Scientist: The target is ribonuclease VapC: MTRERYLIDKSALARWGKPTVRPVLDDLSQRALLAVSAAVEMEVLHSARSAAEADRLSHLLRGFDHLPCTDEVWDRAKEVQRLALFRGNHRALSMAHMLIAATAERHGVTVLHYDGDYDMIAAITGQAARWVVPSGTAD

The starting nanobody is: EVKLVESGGGLVQPGGSLRLSCAASGSISDFMFMGWYRQTPGKQRDLVADIIILGSTFYGDSVKGRFTISRDNTKNTVYLQMNSLKPEDTAVYYCYGYIYDSGTYWGQGTQVTVSS

Every structure and outcome here is a computed prediction, with nothing measured in a lab.

Does predicted binding get worse or better with the binder change T104H?

Colleague: Far worse, most likely. In CDR3, T104 hydrogen bonds to target E53, including through the backbone. With histidine there is no reliable pose, perhaps because the ring cannot fit where the small hydroxyl side chain does.

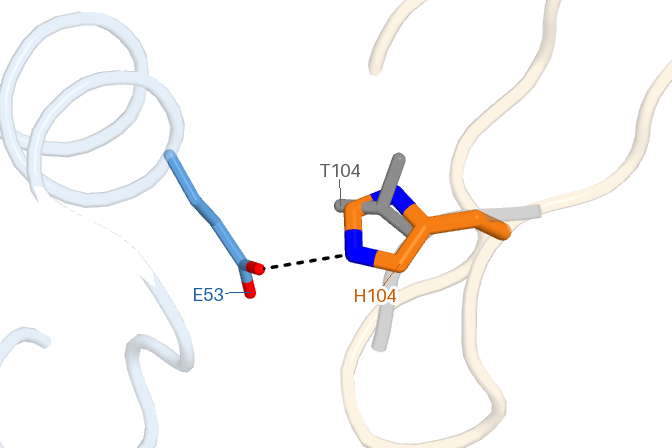
T104H beside target E53, with the old side chain gray, the new one orange and target residues blue. In every panel, a dashed line is a polar contact in that particular model; the text follows the consensus of the predictions, so the two can differ.

Scientist: Would I53Y with Y100W make a stronger or weaker candidate?

Colleague: Much weaker, the prediction suggests. I53 in CDR2 rests against target W16 and R22, and Y100 in CDR3 against target K10, A14, V44 and S47. The variant cannot be placed with confidence; either larger ring might crowd its site.

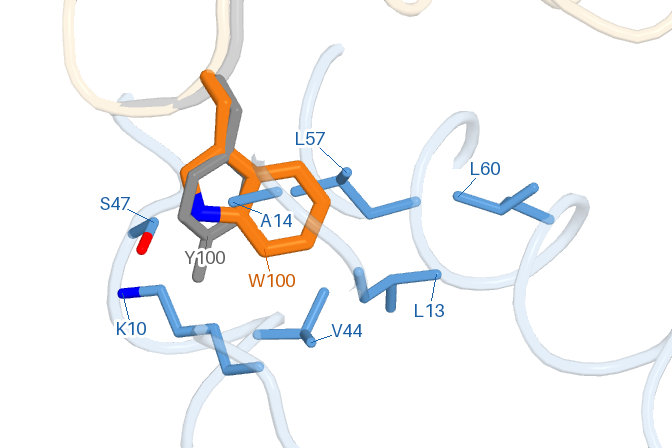
Y100W among target K10, A14, V44 and S47.

Scientist: Is M32Y with S102D a stronger or weaker binder than the current lead?

Colleague: Weaker, as modelled. M32 in CDR1 only grazes target L13, L57 and L60, and S102 in CDR3 brushes target R49. Those faint contacts explain little, and the variant's pose is uncertain.

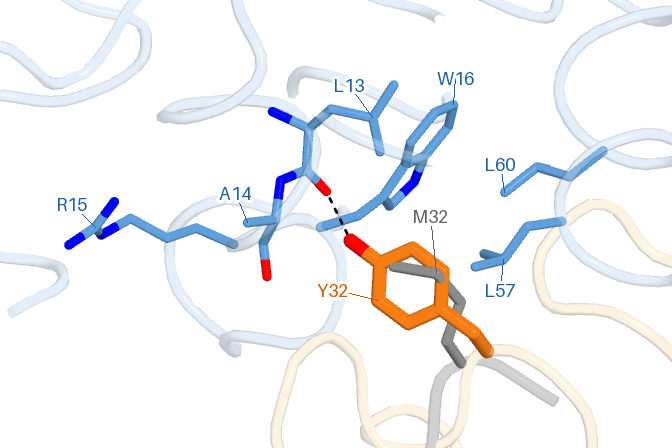
M32Y near target L13, W16, L57 and L60.

Scientist: Is Y100F better, worse or the same for binding?

Colleague: Far better in the prediction, and it becomes the current lead. Phenylalanine keeps tyrosine's contacts and adds target L57. Only the hydroxyl is removed, which suggests that a polar tip reaching into this partly hydrophobic patch is costly.

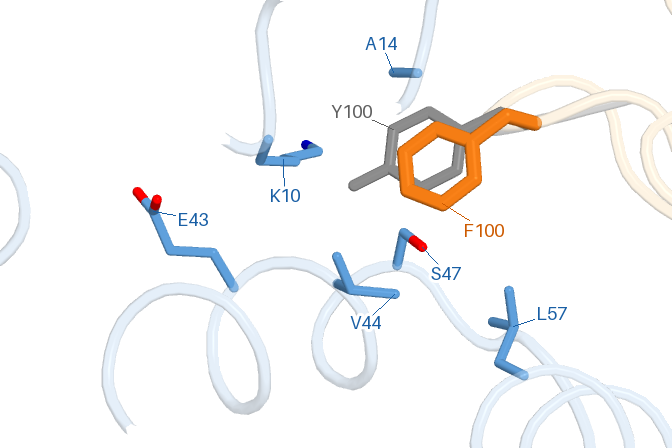
Y100F among target K10, A14, V44, S47 and L57.

Scientist: Where does F100S land relative to that lead?

Colleague: Above it in predicted binding, so serine is carried forward. Of the ring's partners, it keeps only target A14. Elsewhere, binder I52, I53 and S56 gain contacts with target R56, L60 and H59 respectively, while binder F33 loses target L60 and binder L47 loses target R56. The small residue may let the nanobody settle differently.

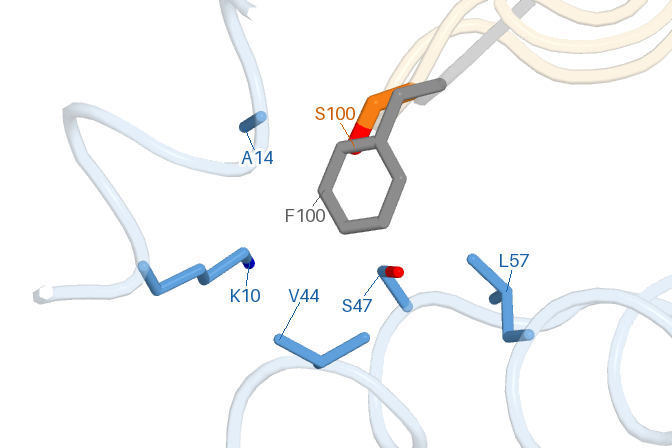
F100S with target K10, A14, V44, S47 and L57.

Scientist: Does the nanobody bind better with L54F?

Colleague: No, it is predicted to bind worse. This CDR2 residue keeps target W16 and trades target S29 for L60 and F64. That looks like a good hydrophobic match, and binder M32 gains target W16, but the previous step's contact shifts elsewhere are reversed, which may offset it.

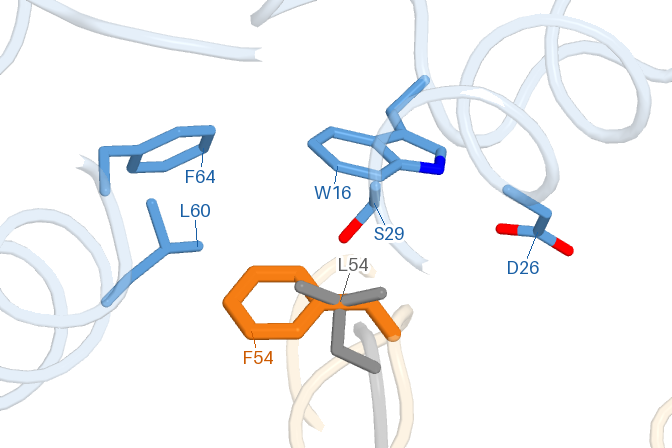
L54F near target W16, S29, L60 and F64.

Scientist: Does binding get worse or better with D30S and L54F together?

Colleague: Better, the prediction says, and both enter the current lead. In CDR1, D30 forms a salt bridge with target K18; S30 instead makes a backbone-to-backbone hydrogen bond with target G17 and also bonds to target R22. Binder F54 lies against target W16, L60, G63 and F64. Since L54F alone loses ground, D30S makes the difference in this pairing, perhaps by letting its loop sit closer.

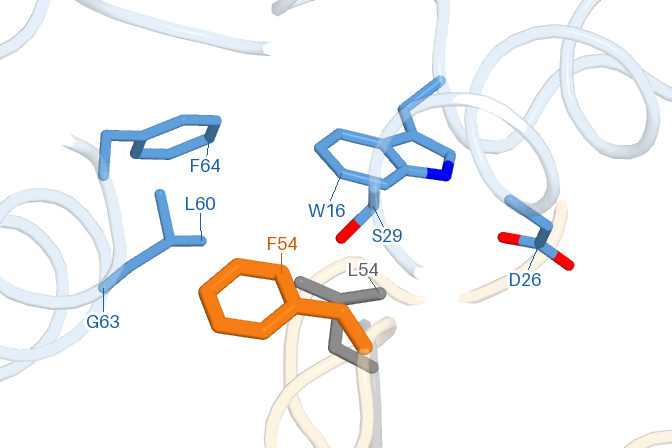
L54F with target W16, L60, G63 and F64.

Scientist: Would I28L be a stronger or weaker candidate?

Colleague: Neither; it seems equivalent in the prediction, so I28 stays. This CDR1 isoleucine leans on target P19, while leucine only skims target G17 and P19. That packing appears to matter little.

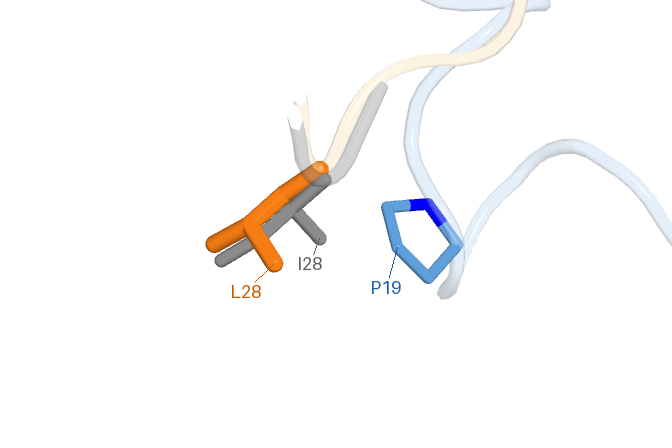
I28L beside target P19.

Scientist: Is I52L with S100Y stronger or weaker than the current lead?

Colleague: Much weaker, as computed. In CDR2, L52 keeps target H59 and L60 and adds R56. Y100 regains its old contacts but gives up serine's hydrogen bond to the target A14 backbone, and binder M32 and F54 lose some packing. That fits tyrosine's earlier showing, though I52L may share the blame.

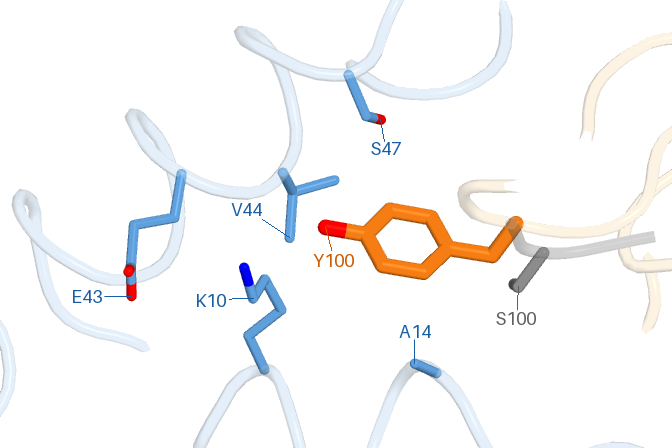
S100Y among target K10, A14, V44 and S47.

Scientist: Is M32I with I52L better, worse or the same?

Colleague: Far worse for predicted binding. Binder position 32 loses target W16 and position 52 loses target H59, leaving both on target L60 alone. Both stay hydrophobic, so reach and shape probably matter, but their effects cannot be separated.

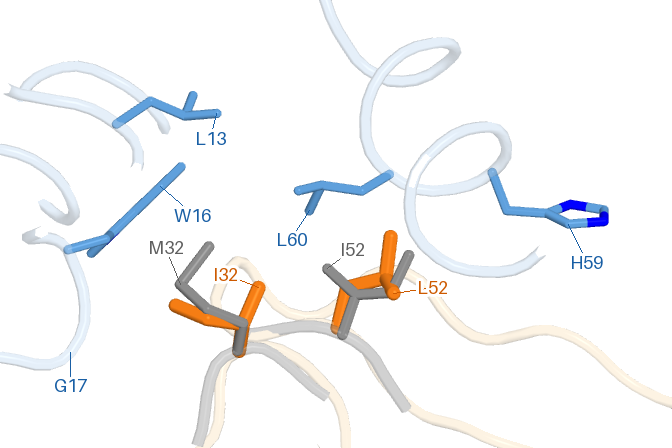
M32I and I52L near target W16, H59 and L60.

Scientist: Where does I52F with S56L land?

Colleague: Above the current lead in the prediction, so both CDR2 changes are kept. F52 meets target H59 and L60 as isoleucine does, possibly covering them better with its flat ring. Binder S56 has no steady partner, and leucine there just reaches target G63. Either change could supply the gain.

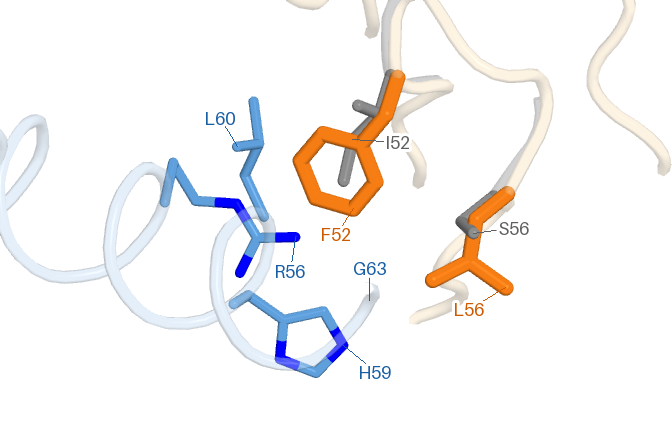
I52F and S56L near target H59, L60 and G63.

Scientist: Does it bind better with F52I and F54N?

Colleague: No, worse, as modelled. I52 keeps the same partners, but N54 loses target G63 and F64, and binder F33, Y98 and T104 also shed contacts. A small polar amide plausibly suits this hydrophobic patch poorly, though both rings are removed at once.

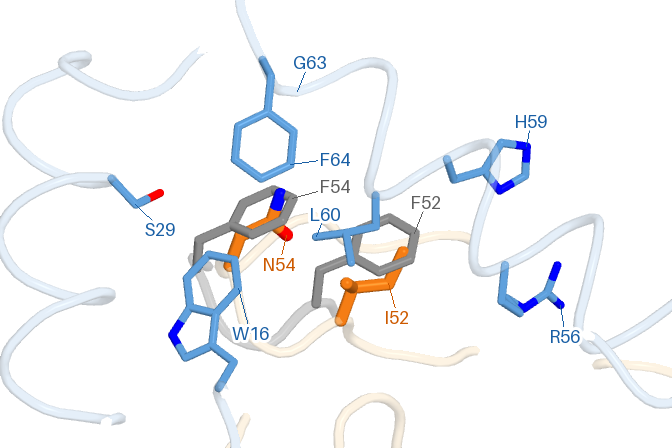
F54N and F52I with target W16, H59, L60, G63 and F64.

Scientist: Does predicted binding get worse or better with S29H and Y96H?

Colleague: Worse, most likely. Binder S29 in CDR1 grazes target G17 and K18, and histidine adds only a brush with P19. Position 96 in CDR3 hardly reaches target R56 either way. The contacts don't explain the drop.

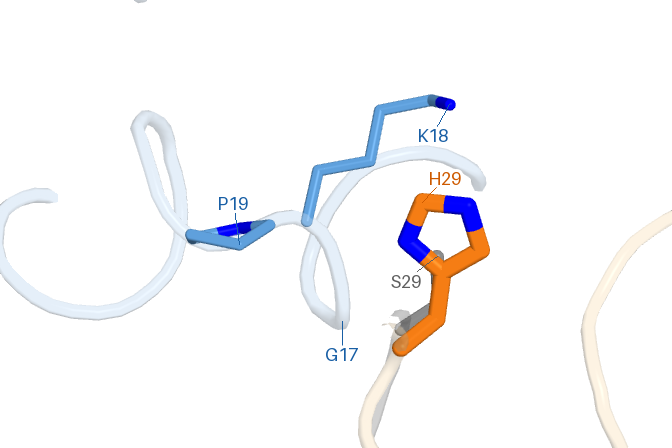
Binder S29H near target G17, K18 and P19.

Scientist: Would D50I with F58L be a stronger or weaker candidate?

Colleague: Far weaker, by the prediction. In CDR2, D50 forms a salt bridge with target R56 while F58 lies against the same arginine. I50 touches it without balancing its charge, L58 shifts to target H59, and binder F33 loses target L57. Losing the arginine's acidic and aromatic partners together is a likely cause.

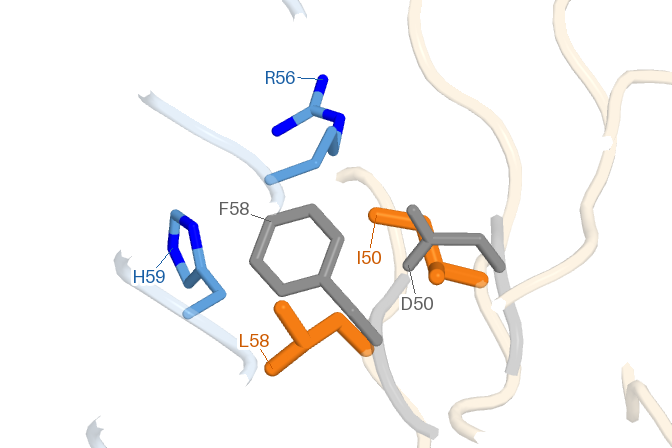
F58L and D50I beside target R56 and H59.

Scientist: Is D101N a stronger or weaker binder than the current lead?

Colleague: Neither, it is predicted to be about on par, and D101 stays. This CDR3 aspartate has a salt bridge with target K10 and a backbone hydrogen bond to target R49, whereas asparagine merely brushes R49. Those bonds seem to add little, perhaps because water competes for them.

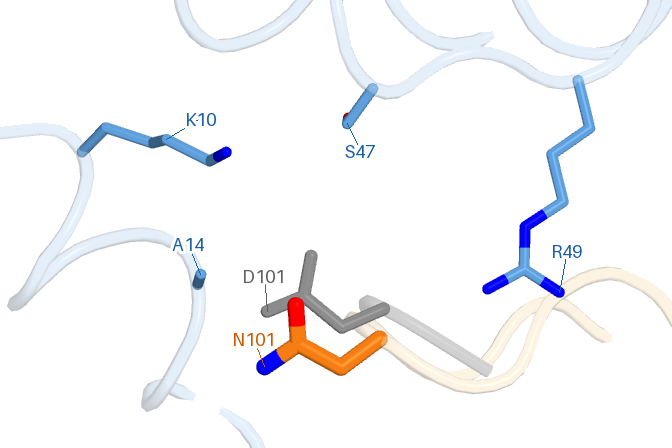
D101N near target K10 and R49.

Scientist: Is Y98R with S102Y better, worse or the same?

Colleague: Far worse, as computed, with no dependable pose. In CDR3, Y98 rests on target E53 and L57, and S102 has a backbone hydrogen bond to target R49. Arginine may replace the ring's packing poorly, or the new tyrosine may crowd the loop.

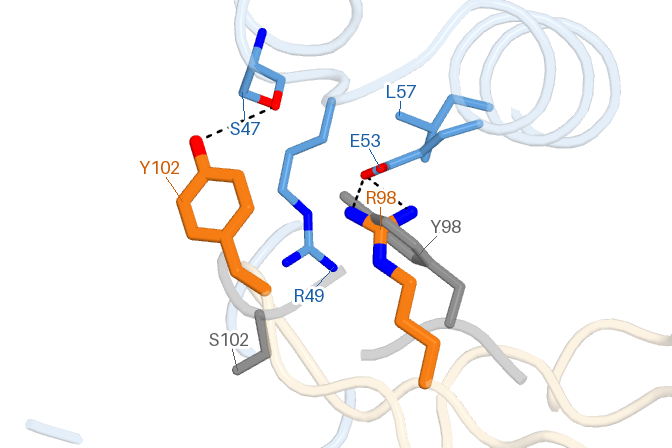
Y98R and S102Y with target R49, E53 and L57.

Scientist: Where does F52V with F54I land?

Colleague: Below the current lead in predicted binding. V52 loses target H59, I54 loses target F64, and binder M32 and F33 come away from target L60. The shorter, branched side chains apparently span this surface less well than the rings.

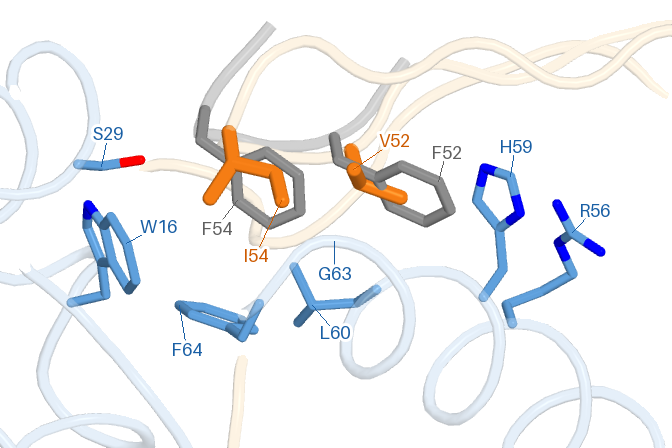
F54I and F52V near target W16, H59, L60 and F64.

Scientist: Does it bind better with S29K and F52I?

Colleague: No, it is expected to bind worse. Binder K29 presses against target K18, which serine only grazes, bringing positive charges together. I52 keeps target H59 and L60. Repulsion, the missing ring or both could be responsible.

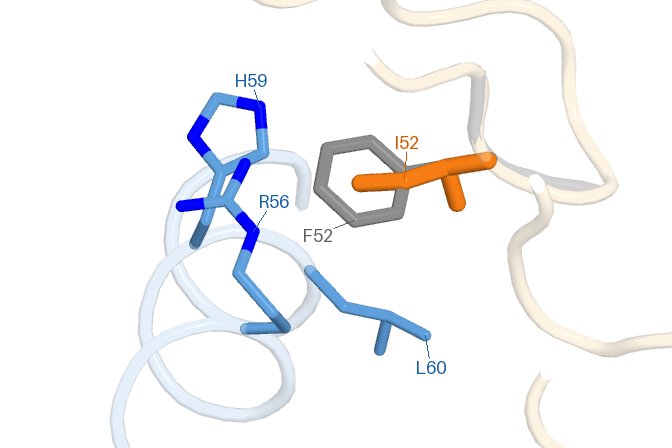
F52I beside target R56, H59 and L60.

Scientist: Which design comes out best overall?

Colleague: The one carrying D30S, I52F, L54F, S56L and Y100S, which has a confidently modelled interface and is predicted to bind far better than the start: EVKLVESGGGLVQPGGSLRLSCAASGSISSFMFMGWYRQTPGKQRDLVADIFIFGLTFYGDSVKGRFTISRDNTKNTVYLQMNSLKPEDTAVYYCYGYISDSGTYWGQGTQVTVSS

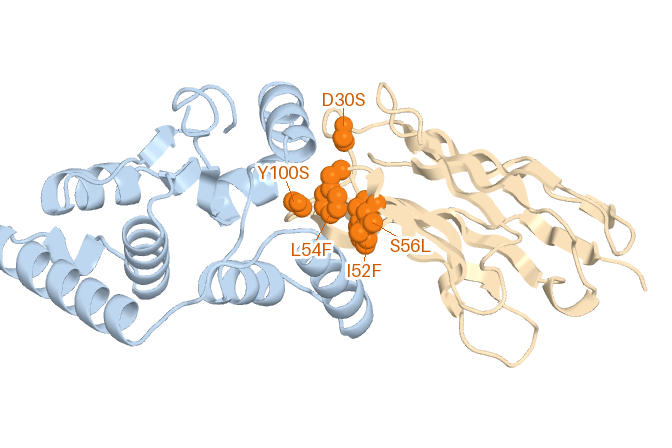
The final complex, with the target pale blue, the binder pale orange and side chains that differ from the start as orange spheres.

Scientist: What does this target want from a binder?

Colleague: The predictions favor hydrophobic cover over target W16, H59, L60 and F64, supplied by binder M32, F33, I53 and phenylalanines at 52 and 54. Context matters: F54 comes out ahead only alongside the small, hydrogen-bonding S30, and F52 arrives together with L56. At binder position 100, they favor serine over phenylalanine, and phenylalanine well over tyrosine.

They also favor keeping the binder's acidic D50 and aromatic F58 at target R56, and its aromatic Y98 and small, polar T104 at target E53, though only T104 is changed alone. Binder positions 28 and 101 tolerate conservative swaps. The predictions argue against histidine at 104 and, on evidence from paired changes, against leucine at 52, smaller residues replacing the rings at 52 and 54, and a positive charge beside target K18.